Researcher: The target is the putative catalytic core domain of a MazG NTP pyrophosphohydrolase from Pseudomonadota: MLRWAIRAVAANSYRKKAISESSRASSKANDAKRKFSYAKREKDTNKKLDYMCEGLDNLAEAVSHSSNSIEPLAEVSFVASLLVESIQNNLDAQTEDIVKKLK

The starting design is an 85-residue minibinder: MPPKLRKSLERLLKIYKKARKDIADAIEYNKDRLKDLEENSEPGDEAAEEDMENIRKNLKALKKAYKSDDKYIKALEKILKENEN

A model of the two together, with the target as the first chain:
Amino acid sequence: MLRWAIRAVAANSYRKKAISESSRASSKANDAKRKFSYAKREKDTNKKLDYMCEGLDNLAEAVSHSSNSIEPLAEVSFVASLLVESIQNNLDAQTEDIVKKLK
Amino acid sequence: MPPKLRKSLERLLKIYKKARKDIADAIEYNKDRLKDLEENSEPGDEAAEEDMENIRKNLKALKKAYKSDDKYIKALEKILKENEN
Repeated sequence: MLRWAIRAVAANSYRKKAISESSRASSKANDAKRKFSYAKREKDTNKKLDYMCEGLDNLAEAVSHSSNSIEPLAEVSFVASLLVESIQNNLDAQTEDIVKKLK
Repeated sequence: MPPKLRKSLERLLKIYKKARKDIADAIEYNKDRLKDLEENSEPGDEAAEEDMENIRKNLKALKKAYKSDDKYIKALEKILKENEN
């Protein structure tokens, strides 16, 4: 019983952190998507390269925030599966697009 | 490959590798938690059964995320190797 009370308090704290980091990961993934979209439309090779690199930098930040939202999984089981799926979908969408364009 | 693009890809790869390691650590921790509960919980302990089921769901999601990150790490490594100046 005490273990459940301690876990319930910790679960709420980790749930809040996981939601916050997931939101930040999603925001950065969307920023990356926007920069890649600008790169697709840009005709100047130097500006196109700049947009690509900005997109990759935003994507790297999204991955970092995604990792931070996954860390609470070691402490709480209930919240994590929803957040892992959401975060991974965001990462997969941006990473797959870039990998295809580079190959 | 332009040097600026290579640097951005190398940074992305480094961060993905850290993410993969963190996921692997979380998988191992949750596997140990599940084993502890399976060995030490009393029959009919509904709270323990709920916790074990949640851990199993989380392990499934973590393993899926690990496989996806591993795939992209390997793809990024191939791109960087094939585009060595």

Where do they meet?

Modeller: The binder's two helices lie along a mostly helical site. The first covers the target's Leu49 to Ala74, including hydrophobic Leu56, Leu59 and Val63. The second runs mainly from the target's Ser81 to Leu102, past polar Gln88 and Asp92. All structures and outcomes here are model predictions, so experiments might show something different.

Researcher: What's the predicted effect on binding of mutating the binder's Leu9 to Gly, Asn58 to Asp, Lys71 to Ile and Tyr72 to His?

Modeller: Negative. The variant cannot be placed reliably, so its contacts are unknown. Glycine removes the side chain that meets the target's Leu56 and Leu102, and tends to weaken helices. That is a plausible cause, but none of the four mutations is isolated.

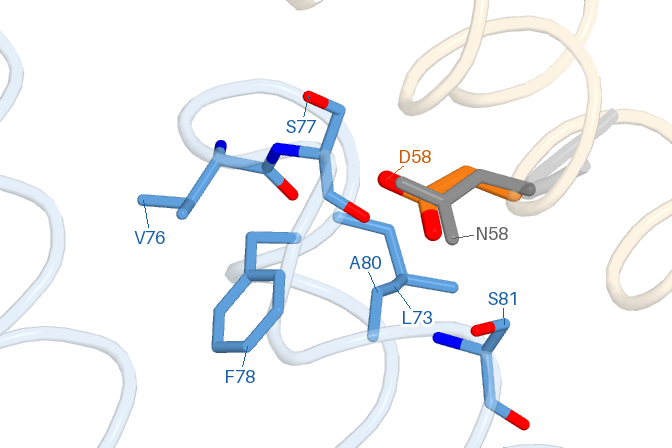
Asn58 to Asp, laid onto the earlier pose near the target's Ser77, Ala80 and Ser81, with the old side chain gray, the new one orange and target residues blue. Each close-up shows one of several predicted models, with close polar atoms joined by dashes; the text goes by what most predictions agree on, which may be fewer bonds.

Researcher: Does the variant with Leu5 to Ile and Leu12 to Ile hold the target more tightly?

Modeller: Seemingly not; its predicted grip loosens, and its position is uncertain. Leu5 rests against the target's Cys53, and Leu12 against Leu59 and Ala60. Isoleucine is equally greasy but branches nearer the backbone, which may spoil the fit or the helix.

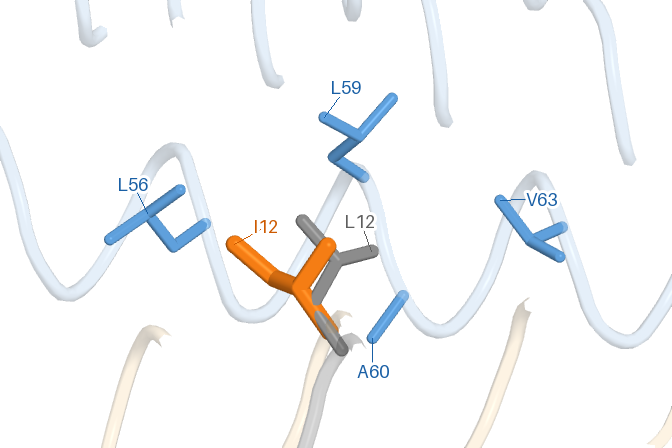
Leu12 to Ile, laid onto the earlier pose beside the target's Leu56, Leu59 and Ala60.

Researcher: Do Ser8 to Arg, Arg11 to Val, Tyr16 to Thr and Ala61 to Tyr gain affinity?

Modeller: No, predicted affinity falls, with no trustworthy pose. Ser8 and Arg11 both bond to the target's Asp57, and valine cannot replace Arg11's salt bridge. Threonine may not span the target's Val63 and Thr95 as Tyr16 does, while Tyr61 could crowd its Ser81 and Val84.

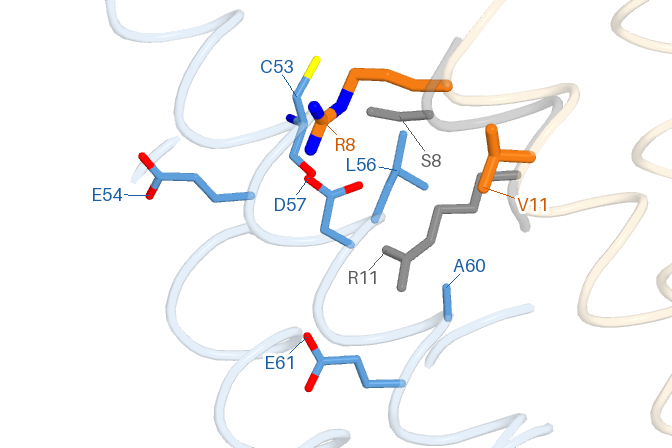
Ser8 to Arg and Arg11 to Val, laid onto the earlier pose near the target's Cys53, Leu56 and Asp57.

Researcher: What's the predicted effect of Asp51 to Glu with Tyr72 to His?

Modeller: Strongly positive, and this becomes the running best. His72 keeps tyrosine's contacts with the target's Asp92, Thr95 and Glu96, but hydrogen-bonds to Asp92 instead of Glu96. The shorter ring may suit that acidic patch. Position 51 loses a faint contact with the target's Ser77. Histidine looks the likelier contributor, though it also appeared in the earlier losing variant.

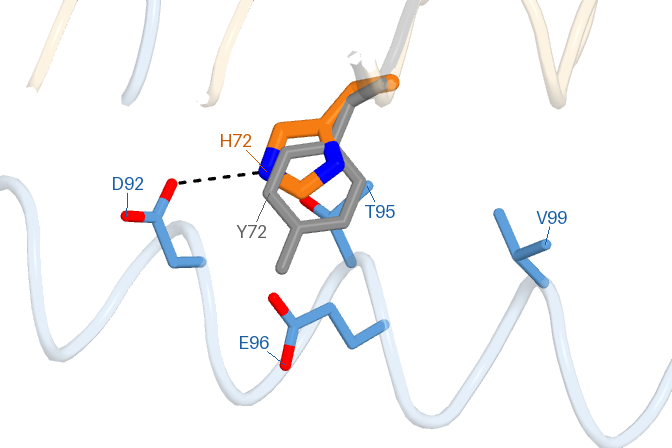
Tyr72 to His beside the target's Asp92, Thr95 and Glu96.

Researcher: Do Tyr16 to Leu, Ile23 to Phe, Tyr29 to Val and Ala75 to Phe tighten the hold?

Modeller: Seemingly not; the predicted grip is far looser, and no binding position is convincing. Removing the tyrosines forfeits hydrogen bonds to the target's Thr95 and Glu75. The phenylalanines add bulk facing its Ile70 and Val99. Lost bonds or crowding could each matter.

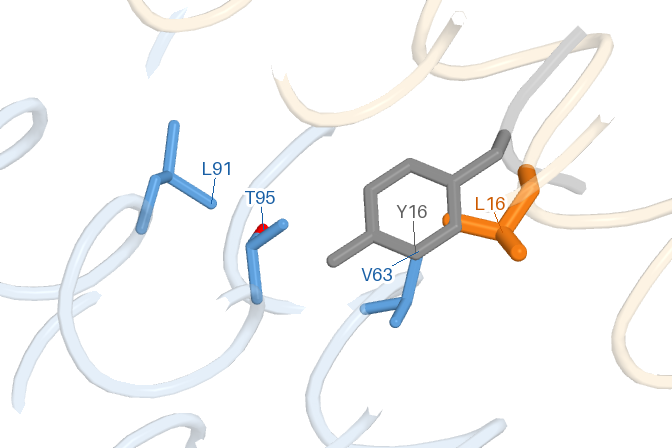
Tyr16 to Leu near the target's Val63, Leu91 and Thr95.

Researcher: Is Lys18 to Gln with Lys57 to Ala a gain in affinity?

Modeller: No, predicted affinity is essentially unchanged, so neither is kept. The lysines only graze the target's Ser67 and Ser81, and their replacements engage little, suggesting that both positions are peripheral.

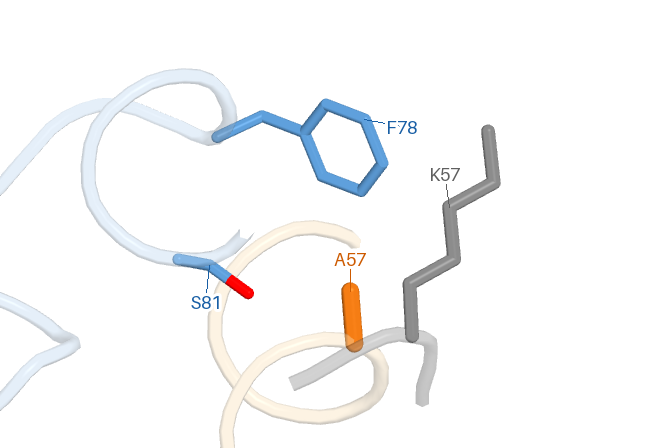
Lys57 to Ala near the target's Phe78 and Ser81.

Researcher: And the predicted effect of Ile15 to Ala with Asp69 to Asn?

Modeller: Positive; both join the running best. Asn69 keeps the hydrogen bond to the target's Gln88 while removing a negative charge close to its Asp92, which probably relieves repulsion. Ala15 still meets the target's Ala60 and Val63 but gives up Ser64, so bulk seems unnecessary there.

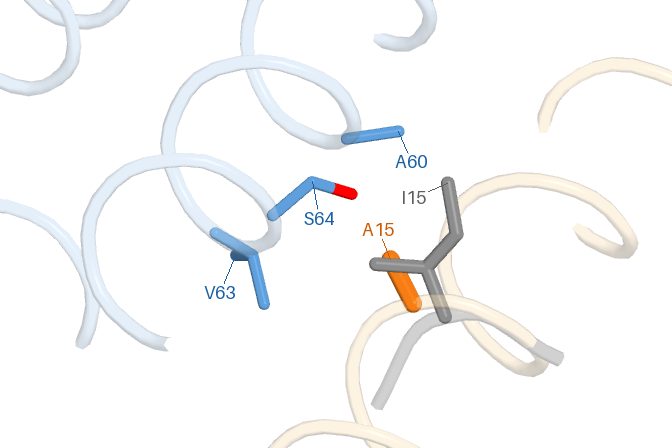
Ile15 to Ala beside the target's Ala60, Val63 and Ser64.

Researcher: Does the variant with Ala19 to Lys and Asn58 to Leu hold on more tightly?

Modeller: Seemingly not; its predicted grip stays similar, and it is not adopted. Lys19 reaches much further than alanine, lying along the target's Val63, Ser67 and Ile70 and hydrogen-bonding to Ser66 and Gln88. Leu58 trades a bond to the target's Ser77 backbone for contact with Ala80. The added contacts bring no clear benefit.

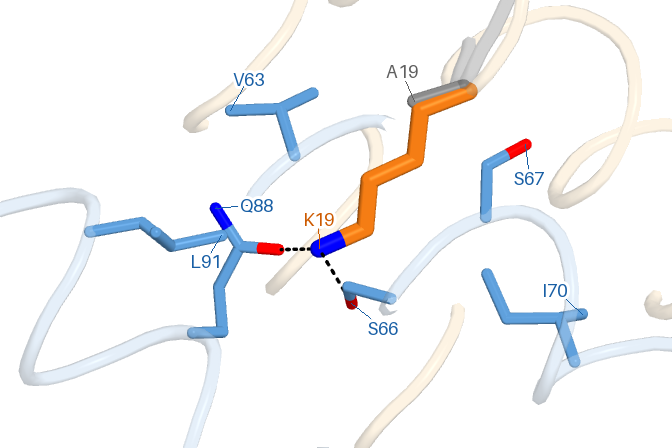
Ala19 to Lys among the target's Val63, Ser66, Ser67 and Gln88.

Researcher: Do Pro2 to Asp and Leu12 to Trp improve affinity?

Modeller: No, they reduce it in the prediction. Asp2 still meets the target's Leu49, though a charge is a poor partner for leucine. Trp12 keeps the target's Leu59 and Ala60 and adds Leu56, Thr95 and Ile98. Together with the isoleucine variant, this hints that leucine's shape suits position 12, although neither change stands alone.

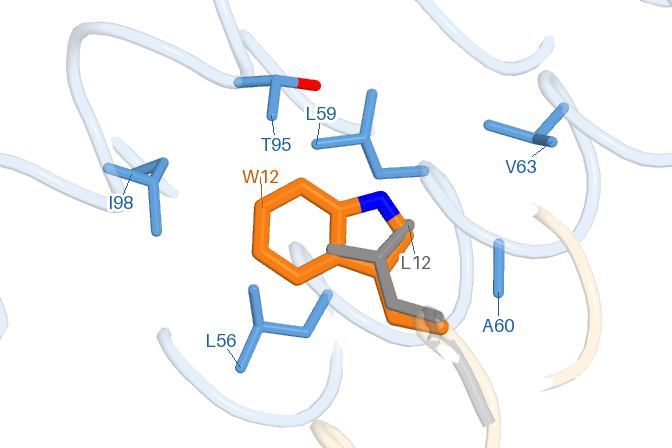
Leu12 to Trp among the target's Leu56, Leu59, Ala60, Thr95 and Ile98.

Researcher: What's the predicted effect of Ala65 to Gly with Asn69 to Gln?

Modeller: Negative. Both original residues engage the target's Gln88. Glycine loses that contact, the longer glutamine loses the hydrogen bond, and the binder shifts position. Gln88 may help hold the second helix in register.

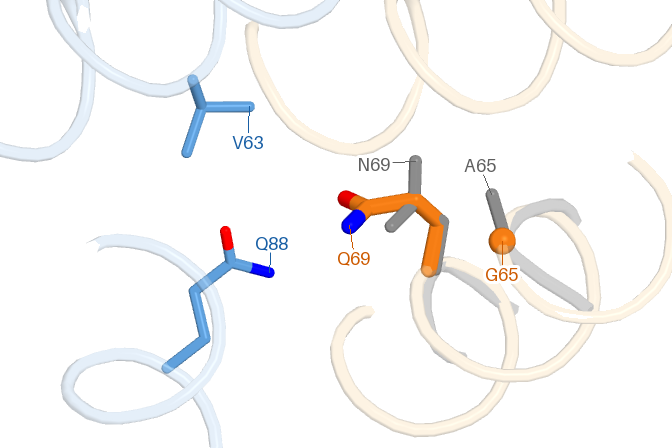
Asn69 to Gln and Ala65 to Gly near the target's Gln88 and Val63, with the old binder laid onto the new pose.

Researcher: Do Ala19 to Lys, Asn30 to Leu, Asn58 to Leu and Lys78 to Glu give a tighter hold?

Modeller: Seemingly yes; the predicted grip tightens, and all four enter the running best. Lys19 again bonds to the target's Ser66 and Gln88, and Leu58 lies against its Ala80 and Ser81. Two previously idle positions engage: Leu30 covers the target's Ala74, and Glu78 forms a salt bridge with its Lys103. Since Lys19 and Leu58 were neutral as a pair, the gain probably involves Leu30, Glu78 or both.

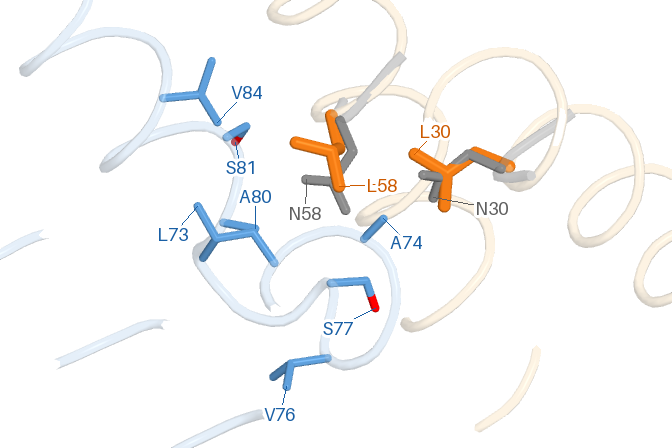
Asn58 to Leu and Asn30 to Leu near the target's Ala74, Ala80 and Ser81.

Researcher: Is Arg11 to Ile with Ile79 to Tyr a gain in affinity?

Modeller: No, predicted affinity is about level, and the running best stands. Ile11 loses the salt bridge to the target's Asp57. Tyr79 keeps the target's Leu102 but loses Val99 and Lys103. The contacts don't explain why this costs so little, but that salt bridge appears dispensable here.

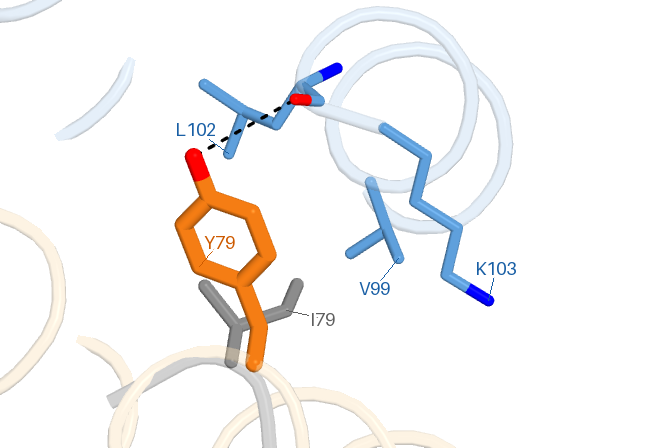
Ile79 to Tyr near the target's Val99, Leu102 and Lys103.

Researcher: What's the predicted effect of Ser8 to Asn with Ala65 to Glu?

Modeller: Negative. Asn8 keeps serine's bond to the target's Cys53 backbone but loses the one to Asp57. The binder's Lys4 also loses its salt bridge to the target's Asp50. Glu65 adds contact with the target's Val84 and a bond to the Glu85 backbone, but either larger side chain may disturb the close fit.

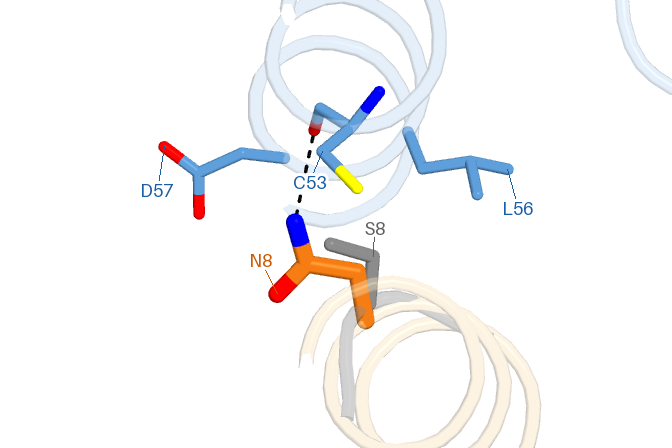
Ser8 to Asn beside the target's Cys53, Leu56 and Asp57.

Researcher: Does the variant with Asp32 to Glu and His72 to Thr hold on more tightly?

Modeller: Seemingly not; its predicted grip stays similar, so it is set aside. Position 32 makes no lasting contact either way. Thr72 retains only the target's Thr95, losing the bond to Asp92. That bond therefore seems unnecessary, and the earlier gain may owe more to removing tyrosine's bulk.

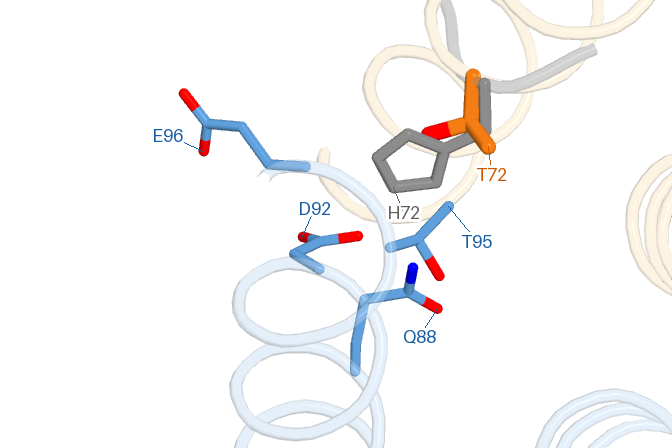
His72 to Thr near the target's Asp92, Thr95 and Glu96.

Researcher: Do Leu5 to Tyr and Leu30 to Met raise affinity?

Modeller: No, they are predicted to lower it. Met30 meets the target's Ala74 as leucine does. Tyr5 spreads beyond the target's Cys53 to Leu49, Met52, Leu56 and Leu102, while the binder's Ser8 loses some contact with Cys53. The ring may unsettle its neighbours despite covering more surface.

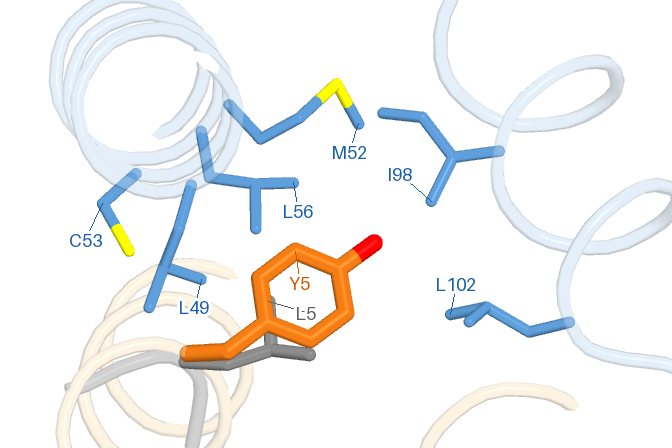
Leu5 to Tyr among the target's Leu49, Met52, Cys53, Leu56 and Leu102.

Researcher: What's the predicted effect of Ala65 to Gly with Ala75 to Leu?

Modeller: Neutral, so neither is kept. Gly65 only brushes the target's Gln88, and Leu75 meets its Val99 just as alanine does. Glycine's tolerance here points toward Asn69 to Gln as the earlier problem, though the surrounding sequence differs.

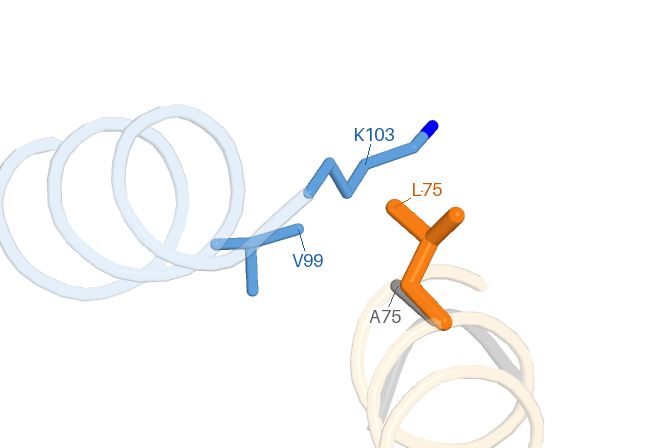
Ala75 to Leu near the target's Val99 and Lys103.

Researcher: Does the variant with Ser8 to Trp and Ala26 to Lys hold on more tightly?

Modeller: Seemingly not; its predicted grip loosens. Trp8 touches the target's Cys53, Leu56 and Asp57 but loses both of serine's hydrogen bonds. Lys26 gains a bond to the target's Glu71 backbone, while the binder's Tyr29 loses its hold on the target's Ala74 and Glu75. Either loss could be responsible.

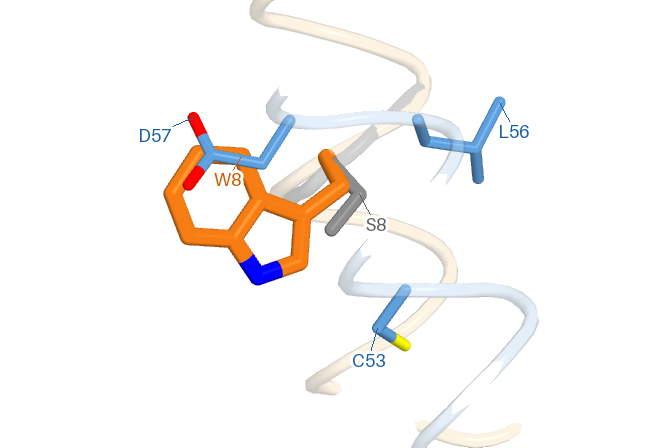
Ser8 to Trp beside the target's Cys53, Leu56 and Asp57.

Researcher: Which design is best overall?

Modeller: The one carrying Ile15 to Ala, Ala19 to Lys, Asn30 to Leu, Asp51 to Glu, Asn58 to Leu, Asp69 to Asn, Tyr72 to His and Lys78 to Glu. It is predicted to bind far better than the start, with a confidently modelled interface: MPPKLRKSLERLLKAYKKKRKDIADAIEYLKDRLKDLEENSEPGDEAAEEEMENIRKLLKALKKAYKSNDKHIKALEEILKENEN

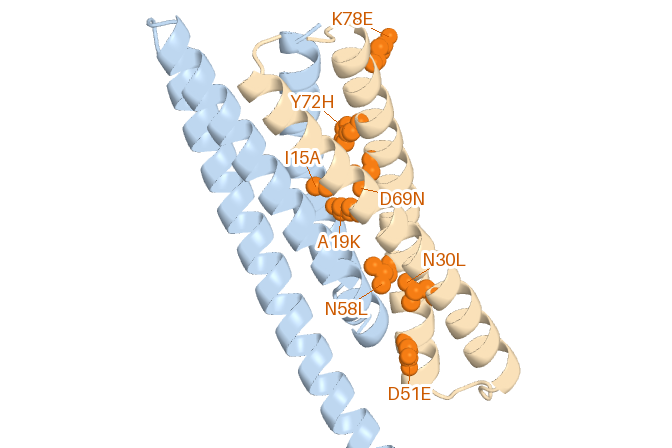
The whole final complex, with the target pale blue, the binder pale orange and side chains that differ from the start as orange spheres.

Researcher: What does this target want from a binder?

Modeller: On the first helix, the predictions favor leucines at 5, 9 and 12 against the target's hydrophobic stretch from Cys53 to Ala60. They favor a small hydrogen-bonding serine at 8, and tyrosines at 16 and 29 to reach the target's Thr95 and Glu75. Alanine suffices at 15, and leucine at 30 covers the target's Ala74.

On the second helix, they favor neutral asparagine at 69 for the target's Gln88, something smaller than tyrosine at 72, and an acid at 78 facing its Lys103. They argue against negative charge at 69, larger residues at 8, and aromatic rings at 5 or 12. Because every variant combines mutations, these preferences remain inferences.